Design review of a minibinder against a cyclic nucleotide-binding domain-containing protein

The target is a cyclic nucleotide-binding domain-containing protein from unclassified Betaproteobacteria, or possibly one domain of it. Its site combines helices bearing hydrophobic and basic side chains with neighbouring strands and loops.

Target sequence: MSNGLGQWYSKGHVVVRQGEYGEHIYAVQEGELEVVKERKGGGEIQVAVLRSGDIFGEMAILQKEVRSATVRTLTEARLLTIDKKTFMSRVHEDPSLAFNIVRMMAQRIRSLNAKLGERRARVERRRVERRAGRQRRQGPRRSGQ

Starting binder, 63 residues: MKSLEENLKENSPEELAKRAYRIAMSTDEEKEEFKKEDPEKYEEEKKFAKELLKLLKKEFPWY

Folding the sequences together gives this model.
């Protein structure tokens, strides 16, 4: 059983389910979890693996919406479960927690920028290749306008 | 008012995180003070935070 922050969950446990409401935030203390989304036509697609140090479900603090994905344990895992009220109280009492949350959000924004940048670079390479091959133009064209 | 794309290009992730955190985690009293002091900036920051969080949820749905 747990002898620190959080509680242990067995492998295969569904922590949050796509389409359900929830107002709890989870912090992964130990173990791994998978994030999956339902596909049209059935089945699931794994979109991420979460590990120690990751936080999920914090959108419940910002706006009530249904969960956009299912999070399920891949291994035995220890999770800290925090409701909105407790989370807000902890953040106001402990500036280091506030800094940690801001740092996490910055990492997520960095990941977003990388994903969007990769998408834009892929589109630009295709446009350059089409123009160079089909229009017999020399040199690349810049994307964006 | 800057678009989300302009904000992402022009500001560091750390600056953007601080801005979003301010809107998301402020008390009602702090928000009312911000709104009274600079209502146009308050609406700009609120729109920014909403758009950023929506895009983050779309791209990383476990948030």
């Amino acid at each position: 059983m747990s002898n620190g922050l959080g509680q242990w969950y067995s492998k295969g446990h569904v922590v949050v389910r796509q389409g359900e409401y929830g107002e709890h935030i989870y912090a992964v203390q130990e173990g791994e979890l998978e994030v999956v989304k339902e596909r049209k036509g059935g089945g699931e697609i794994q979109v991420a693996v979460l590990r120690s140090g990751d936080i999920f479900g914090e959108m419940a603090i910002l706006q009530k919406e249904v969960r956009s994905a299912t999070v399920r344990t891949l291994t035995e895992a220890r999770l800290l479960t925090i409701d909105k009220k407790t989370f807000m109280s902890r953040v106001h009492e402990d500036p280091s927690l506030a800094f940690n949350i801001v740092r996490m959000m910055a990492q997520r924004i960095r990941s977003l920028n990388a994903k969007l940048g990769e998408r834009r670079a892929r589109v630009e390479r295709r446009r350059v290749e089409r123009r160079a091959g089909r229009q017999r133009r020399q040199g690349p064209r810049r994307s964006g306008q | 008012m800057k678009s989300l794309e302009e904000n992402l290009k022009e500001n560091s992730p750390e600056e953007l995180a601080k801005r979003a955190y301010r809107i998301a985690m402020s008390t009602d009293e702090e928000k009312e003070e911000f709104k009274k002091e600079d209502p146009e900036k308050y609406e700009e920051e609120k729109k920014f935070a909403k758009e950023l969080l929506k895009l983050l949820k779309k791209e990383f749905p476990w948030y």

At the outset, the binder's second helix lies against target residues including Val91, Val102, Ala106 and Ile109. Its fourth helix meets the target's Met59, Ile109 and Leu112, and its C-terminal tail reaches the strands. All structures and binding effects here are computed, with no experimental measurements behind them. Each mutant is made from the template, the best binder so far.

Mutating binder Lys57 to Glu appears to have no effect on predicted binding. In the fourth helix, lysine touches the target's Met59, forms a salt bridge with Glu65 and hydrogen-bonds to the Val66 backbone. Glutamate trades these for contact with target Ser68, and binder Trp62 loses some contacts too. These losses leave the unchanged result unexplained, and Lys57 stays.

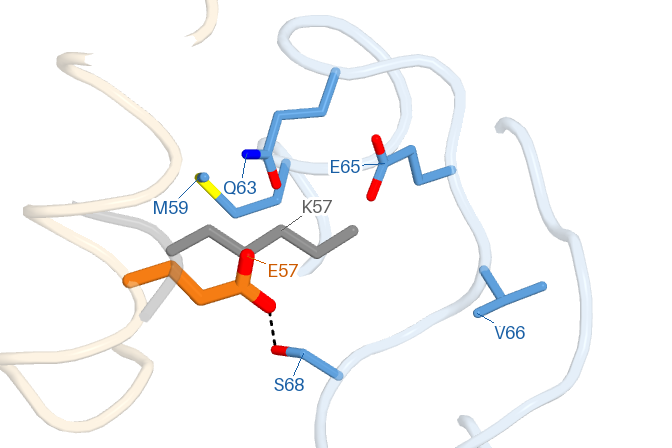
Binder Lys57 to Glu, with the old side chain gray, the new one orange, and target residues including Met59, Glu65 and Ser68 blue. Here and below, any dashes link polar atoms that lie close in one sampled model; the discussion ignores those that don't recur across predictions.

The binder with Pro13 to Leu is predicted to fall far short of the template. Proline sits early in the second helix, against the target's Ala106, Ile109 and Arg110, whereas the mutant cannot be placed reliably. The compact ring may both start the helix and fit a space that leucine cannot.

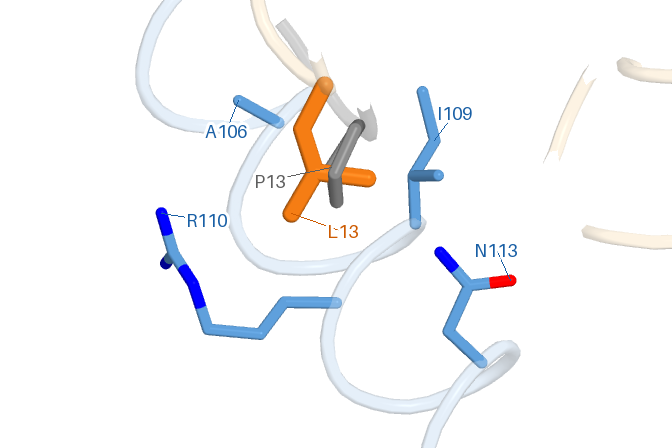
Binder Pro13 to Leu, beside target Ala106, Ile109 and Arg110.

When binder Leu8 to Ile, Glu14 to Lys and Leu16 to Ile are combined, predicted binding worsens sharply. The leucines originally touch target Leu112 and Ile109, and glutamate pairs with target Arg110. No dependable complex emerges for the mutant. Lysine could repel that arginine, and isoleucine's branching could disturb helix packing, but the effects cannot be separated.

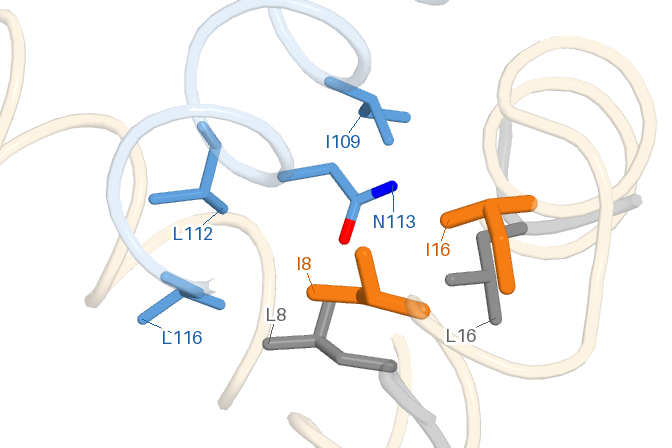
Binder Leu8 to Ile and Leu16 to Ile, near target Ile109, Leu112, Asn113 and Leu116.

Changing binder Tyr63 to Trp appears to leave modelled binding about the same. Both terminal rings rest on the target's Met59 and Arg108. Tryptophan loses the hydrogen bond to Arg108 but gains contact with target Glu58 and a backbone hydrogen bond to Met59. The exchanges may balance, and the template keeps tyrosine.

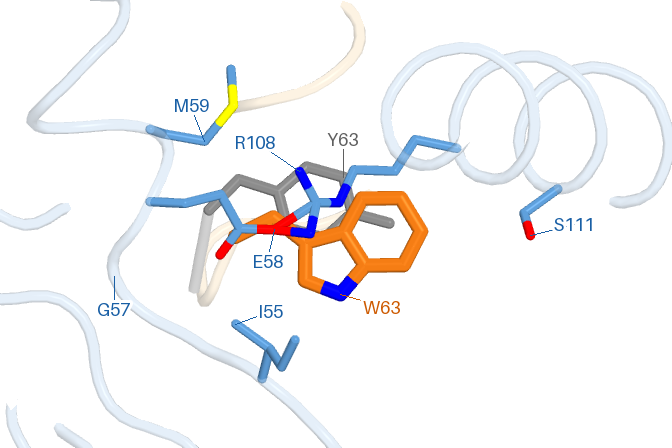
Binder Tyr63 to Trp, beside target Glu58, Met59 and Arg108.

The binder with Leu8 to Asp, Ala24 to Ile and Leu56 to Thr underperforms the template by a wide predicted margin. Its placement is uncertain. In the template, Leu8 meets target Leu112, Ala24 grazes target Leu62, and Leu56 covers target Arg108, Ile109 and Leu112. Making both leucines polar plausibly strips away hydrophobic packing, though no single mutation can be blamed.

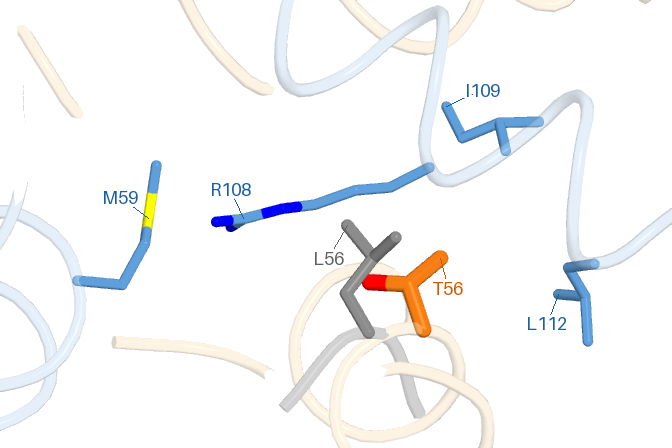
Binder Leu56 to Thr, near target Met59, Arg108, Ile109 and Leu112.

For binder Glu14 to Asp, Tyr21 to Met and Leu52 to Glu together, computed binding worsens greatly. The original residues engage target Arg110, the patch around Val102, and Ile109, respectively. With no trustworthy structure for the mutant, the lost aromatic ring and a charge beside target Ile109 are only candidate explanations.

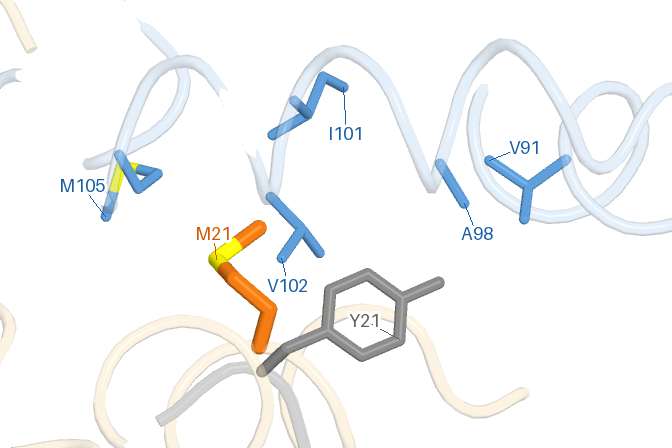
Binder Tyr21 to Met, among target Val91, Ile101, Val102 and Met105.

Binder Glu14 to Asn appears to make no real difference to predicted binding. The neutral amide gives up the salt bridge to target Arg110 and only brushes the target's Val102 and Ala106. That charge pair therefore seems dispensable, although Glu14 remains in the template.

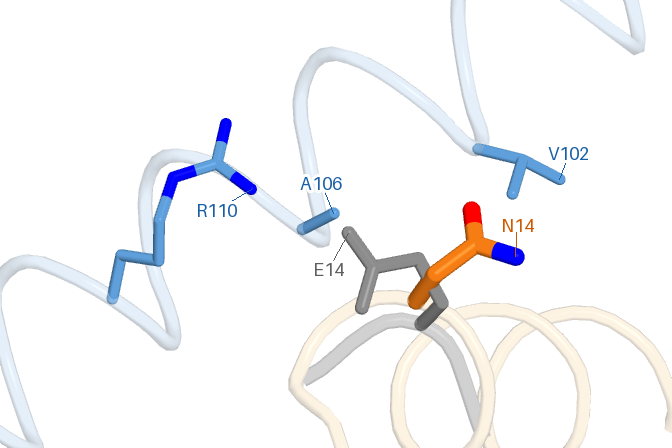
Binder Glu14 to Asn, near target Val102, Ala106 and Arg110.

The binder with Leu16 to Pro is expected to bind far more weakly than the template. Leucine rests on target Ile109, and the mutant finds no convincing position. Proline lacks a backbone amide hydrogen and may distort the second helix as well as removing that contact.

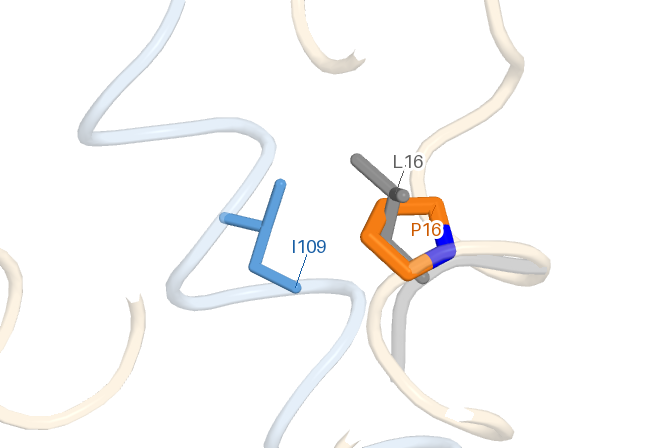
Binder Leu16 to Pro, beside target Ile109.

With binder Leu52 to Phe, predicted binding drops steeply. This leucine reaches target Ile109 from the fourth helix, and its replacement leaves the complex poorly defined. Since both side chains are hydrophobic, the likely difficulty is the ring's size and rigid shape.

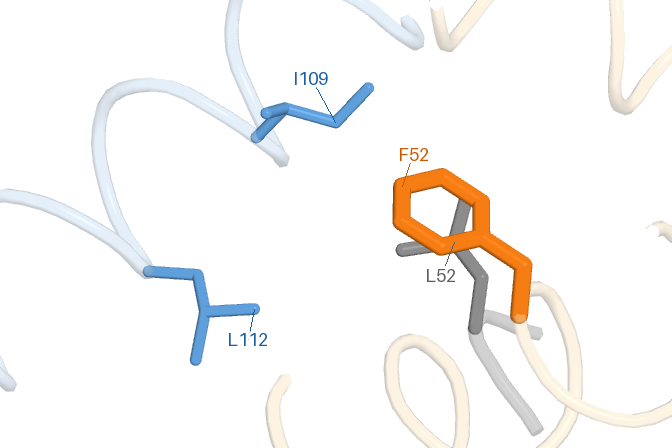
Binder Leu52 to Phe, near target Ile109 and Leu112.

Binder Ile23 to Met appears to have no effect on computed binding. Neither side chain makes lasting contact with the target from this spot on the second helix, which probably explains the tolerance. The mutation is not kept.

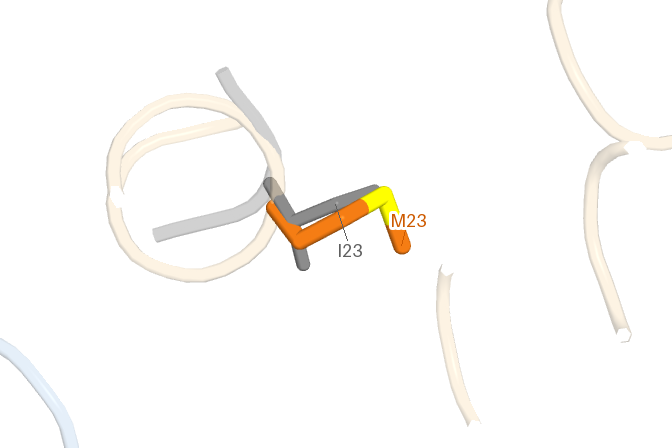
Binder Ile23 to Met, with no target residue close enough to show.

The binder with Glu14 to Asp alone roughly matches the template in predicted binding. The shorter acid keeps the salt bridge to target Arg110 but loses contact with Ala106, and it is not adopted. Its tolerance suggests that the earlier mutant containing it suffered from Tyr21 to Met, Leu52 to Glu or the combination of changes.

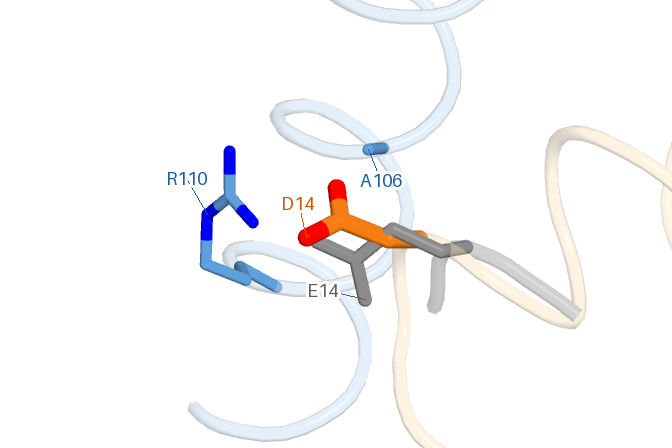
Binder Glu14 to Asp, beside target Ala106 and Arg110.

For binder Ala24 to Phe, predicted binding improves. Alanine scarcely reaches target Leu62, whereas the ring lies against it, probably filling spare hydrophobic space. Elsewhere, binder Tyr21 gains contact with target Met105, while binder Leu56 loses contact with target Ile109. This mutant becomes the template.

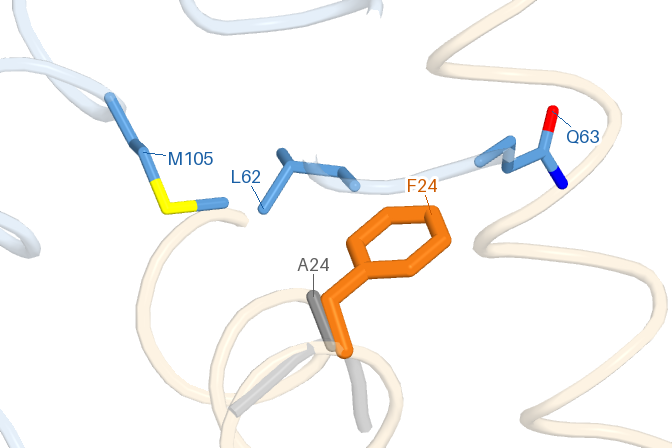
Binder Ala24 to Phe, near target Leu62, Gln63 and Met105.

Binder Lys57 to Asn appears to leave predicted binding much as it was. Asparagine touches target Ser68 in place of Met59 and the Glu65 salt bridge, and contacts shift elsewhere, including along the binder's tail. As with glutamate, losing lysine's charge pair seems to cost little. The template is unchanged.

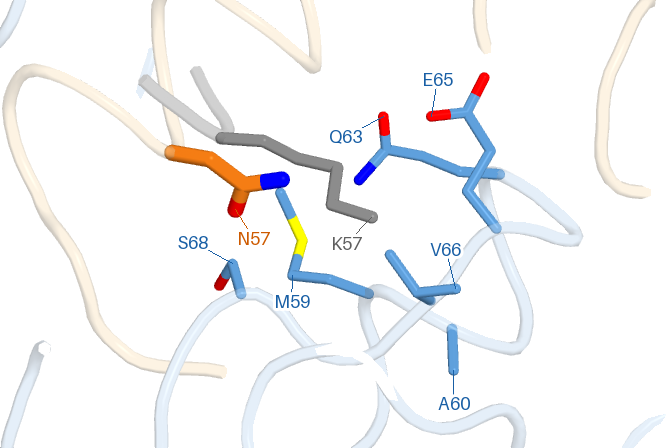
Binder Lys57 to Asn, near target Met59, Glu65 and Ser68.

The binder with Leu52 to Phe, now alongside Phe24, is predicted to underperform the template severely. Leucine's contact with target Ile109 again gives way to an uncertain complex. The same result in both backgrounds supports the idea that the ring does not fit here.

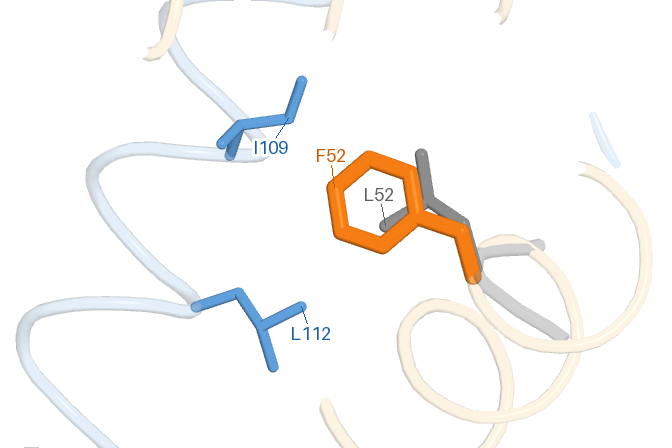
Binder Leu52 to Phe, beside target Ile109 and Leu112.

With binder Lys57 to Arg, modelled binding improves. Arginine keeps the salt bridge to target Glu65, touches Ala60 instead of Met59, and adds hydrogen bonds to the target's Ser68 and Val66 backbone. Its broad guanidinium group can serve several partners at once, which may explain a gain that glutamate and asparagine do not offer. Shifts elsewhere could contribute, including binder Leu56 regaining target Ile109. Arg57 joins the template.

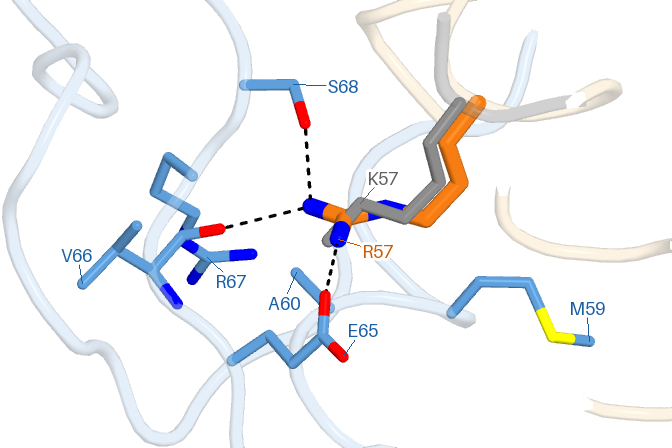
Binder Lys57 to Arg, among target Ala60, Glu65, Val66 and Ser68.

Together, binder Ala20 to Leu, Met25 to Phe and Tyr63 to Leu appear to improve predicted binding. Leu20 settles against target Met105, which alanine hardly reaches. Phe25 keeps the target's Leu62, Phe87 and Met88, loses Val91, and adds Met59, Ile101 and Met105. Leu63 loses target Glu58 but retains backbone hydrogen bonds to Met59 and Ala60. Fuller hydrophobic packing by the second helix is a reasonable explanation, though no mutation is tested alone. All three are carried forward.

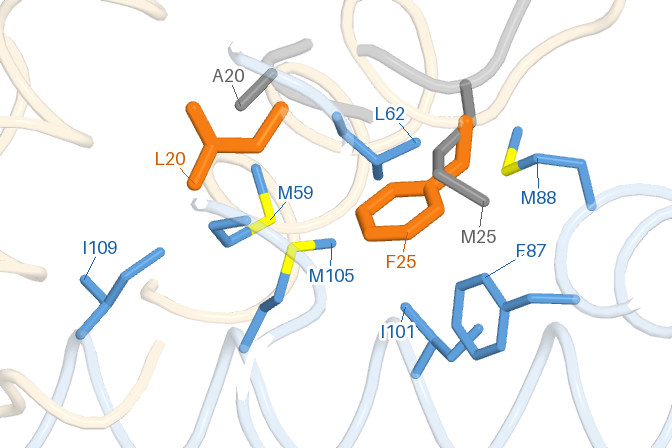
Binder Met25 to Phe and Ala20 to Leu, among target Met59, Leu62, Phe87, Ile101 and Met105.

The binder with Leu16 to Met, Phe24 to Glu and Phe25 to Gln falls far below the template in computed binding. Met16 still touches target Ile109. Glu24, however, loses the ring's contacts, which in this template are target Met59 and Gln63, and Gln25 keeps only a backbone hydrogen bond to target His92. The lost aromatic packing is a likely cause, although the individual contributions are unknown.

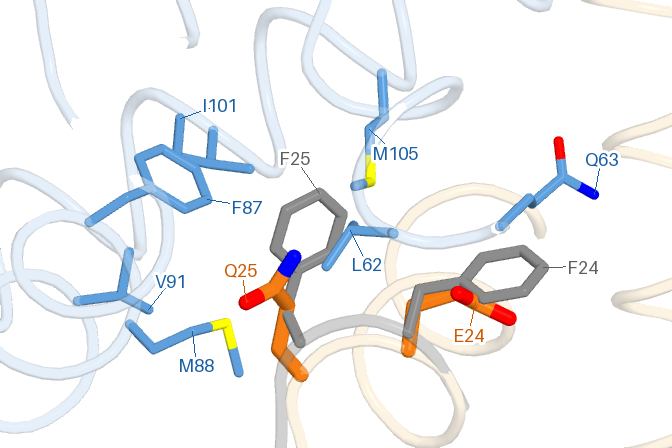
Binder Phe25 to Gln and Phe24 to Glu, near target Leu62, Gln63, Phe87 and Met88.

When binder Pro13 to Ile, Leu53 to Tyr and Leu63 to Glu are combined, predicted binding worsens greatly. In the template, Pro13 sits by target Ile109 and both leucines touch target Met59. The mutant has no reliable placement, so its contacts cannot settle the cause. Losing the proline, crowding position 53 or adding charge to the tail could each contribute.

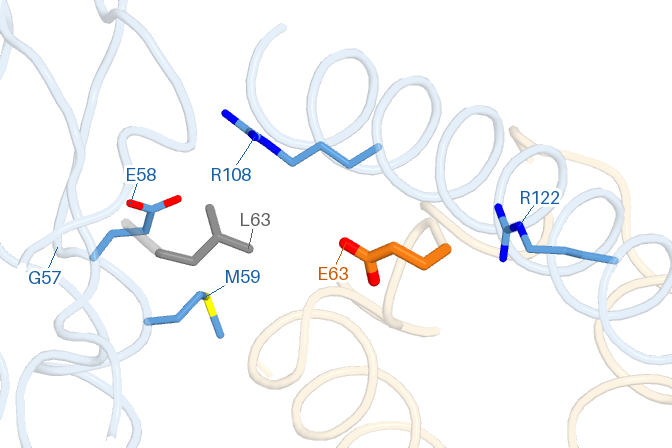
Binder Leu63 to Glu, laid onto the template's pose, near target Glu58, Met59 and Arg108.

The best design overall carries Ala20 to Leu, Ala24 to Phe, Met25 to Phe, Lys57 to Arg and Tyr63 to Leu. It is predicted to bind far better than the starting binder, with a confidently modelled interface.

Final binder: MKSLEENLKENSPEELAKRLYRIFFSTDEEKEEFKKEDPEKYEEEKKFAKELLKLLRKEFPWL

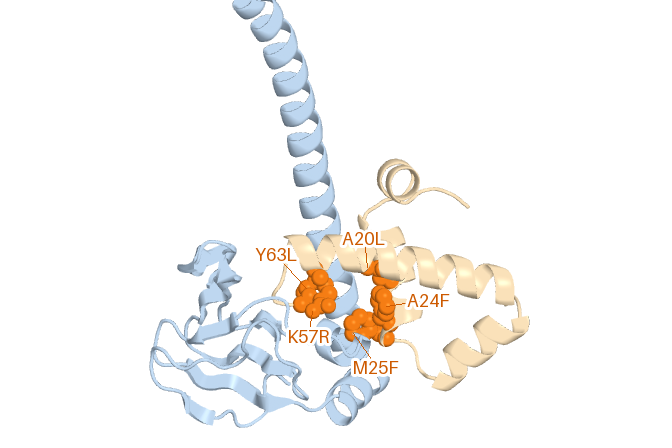
The final complex, with the target pale blue, the binder pale orange and side chains that differ from the start as orange spheres.

The predictions favor large hydrophobic side chains on the binder's second helix, facing the target surface around Met59, Leu62, Phe87 and Met105. Binder Phe24 helps on its own, while Leu20 and Phe25 are supported only as a group with Leu63. At binder position 57, arginine is preferred for the target loop bearing Glu65, Val66 and Ser68. The binder's tail accepts tyrosine, tryptophan or leucine at position 63, while Pro61 and Trp62, never varied, cover the target's strands and loop.

Around target Ile109, the predictions favor keeping the binder's compact Pro13 and its leucines at 16, 52 and 56, though the evidence for Leu56 comes from a combined mutant. Binder positions 14 and 23 tolerate conservative changes. The mutations to avoid are leucine at 13, proline at 16, phenylalanine at 52 and, with less certainty about each position, polar or charged replacements on the binder's hydrophobic face.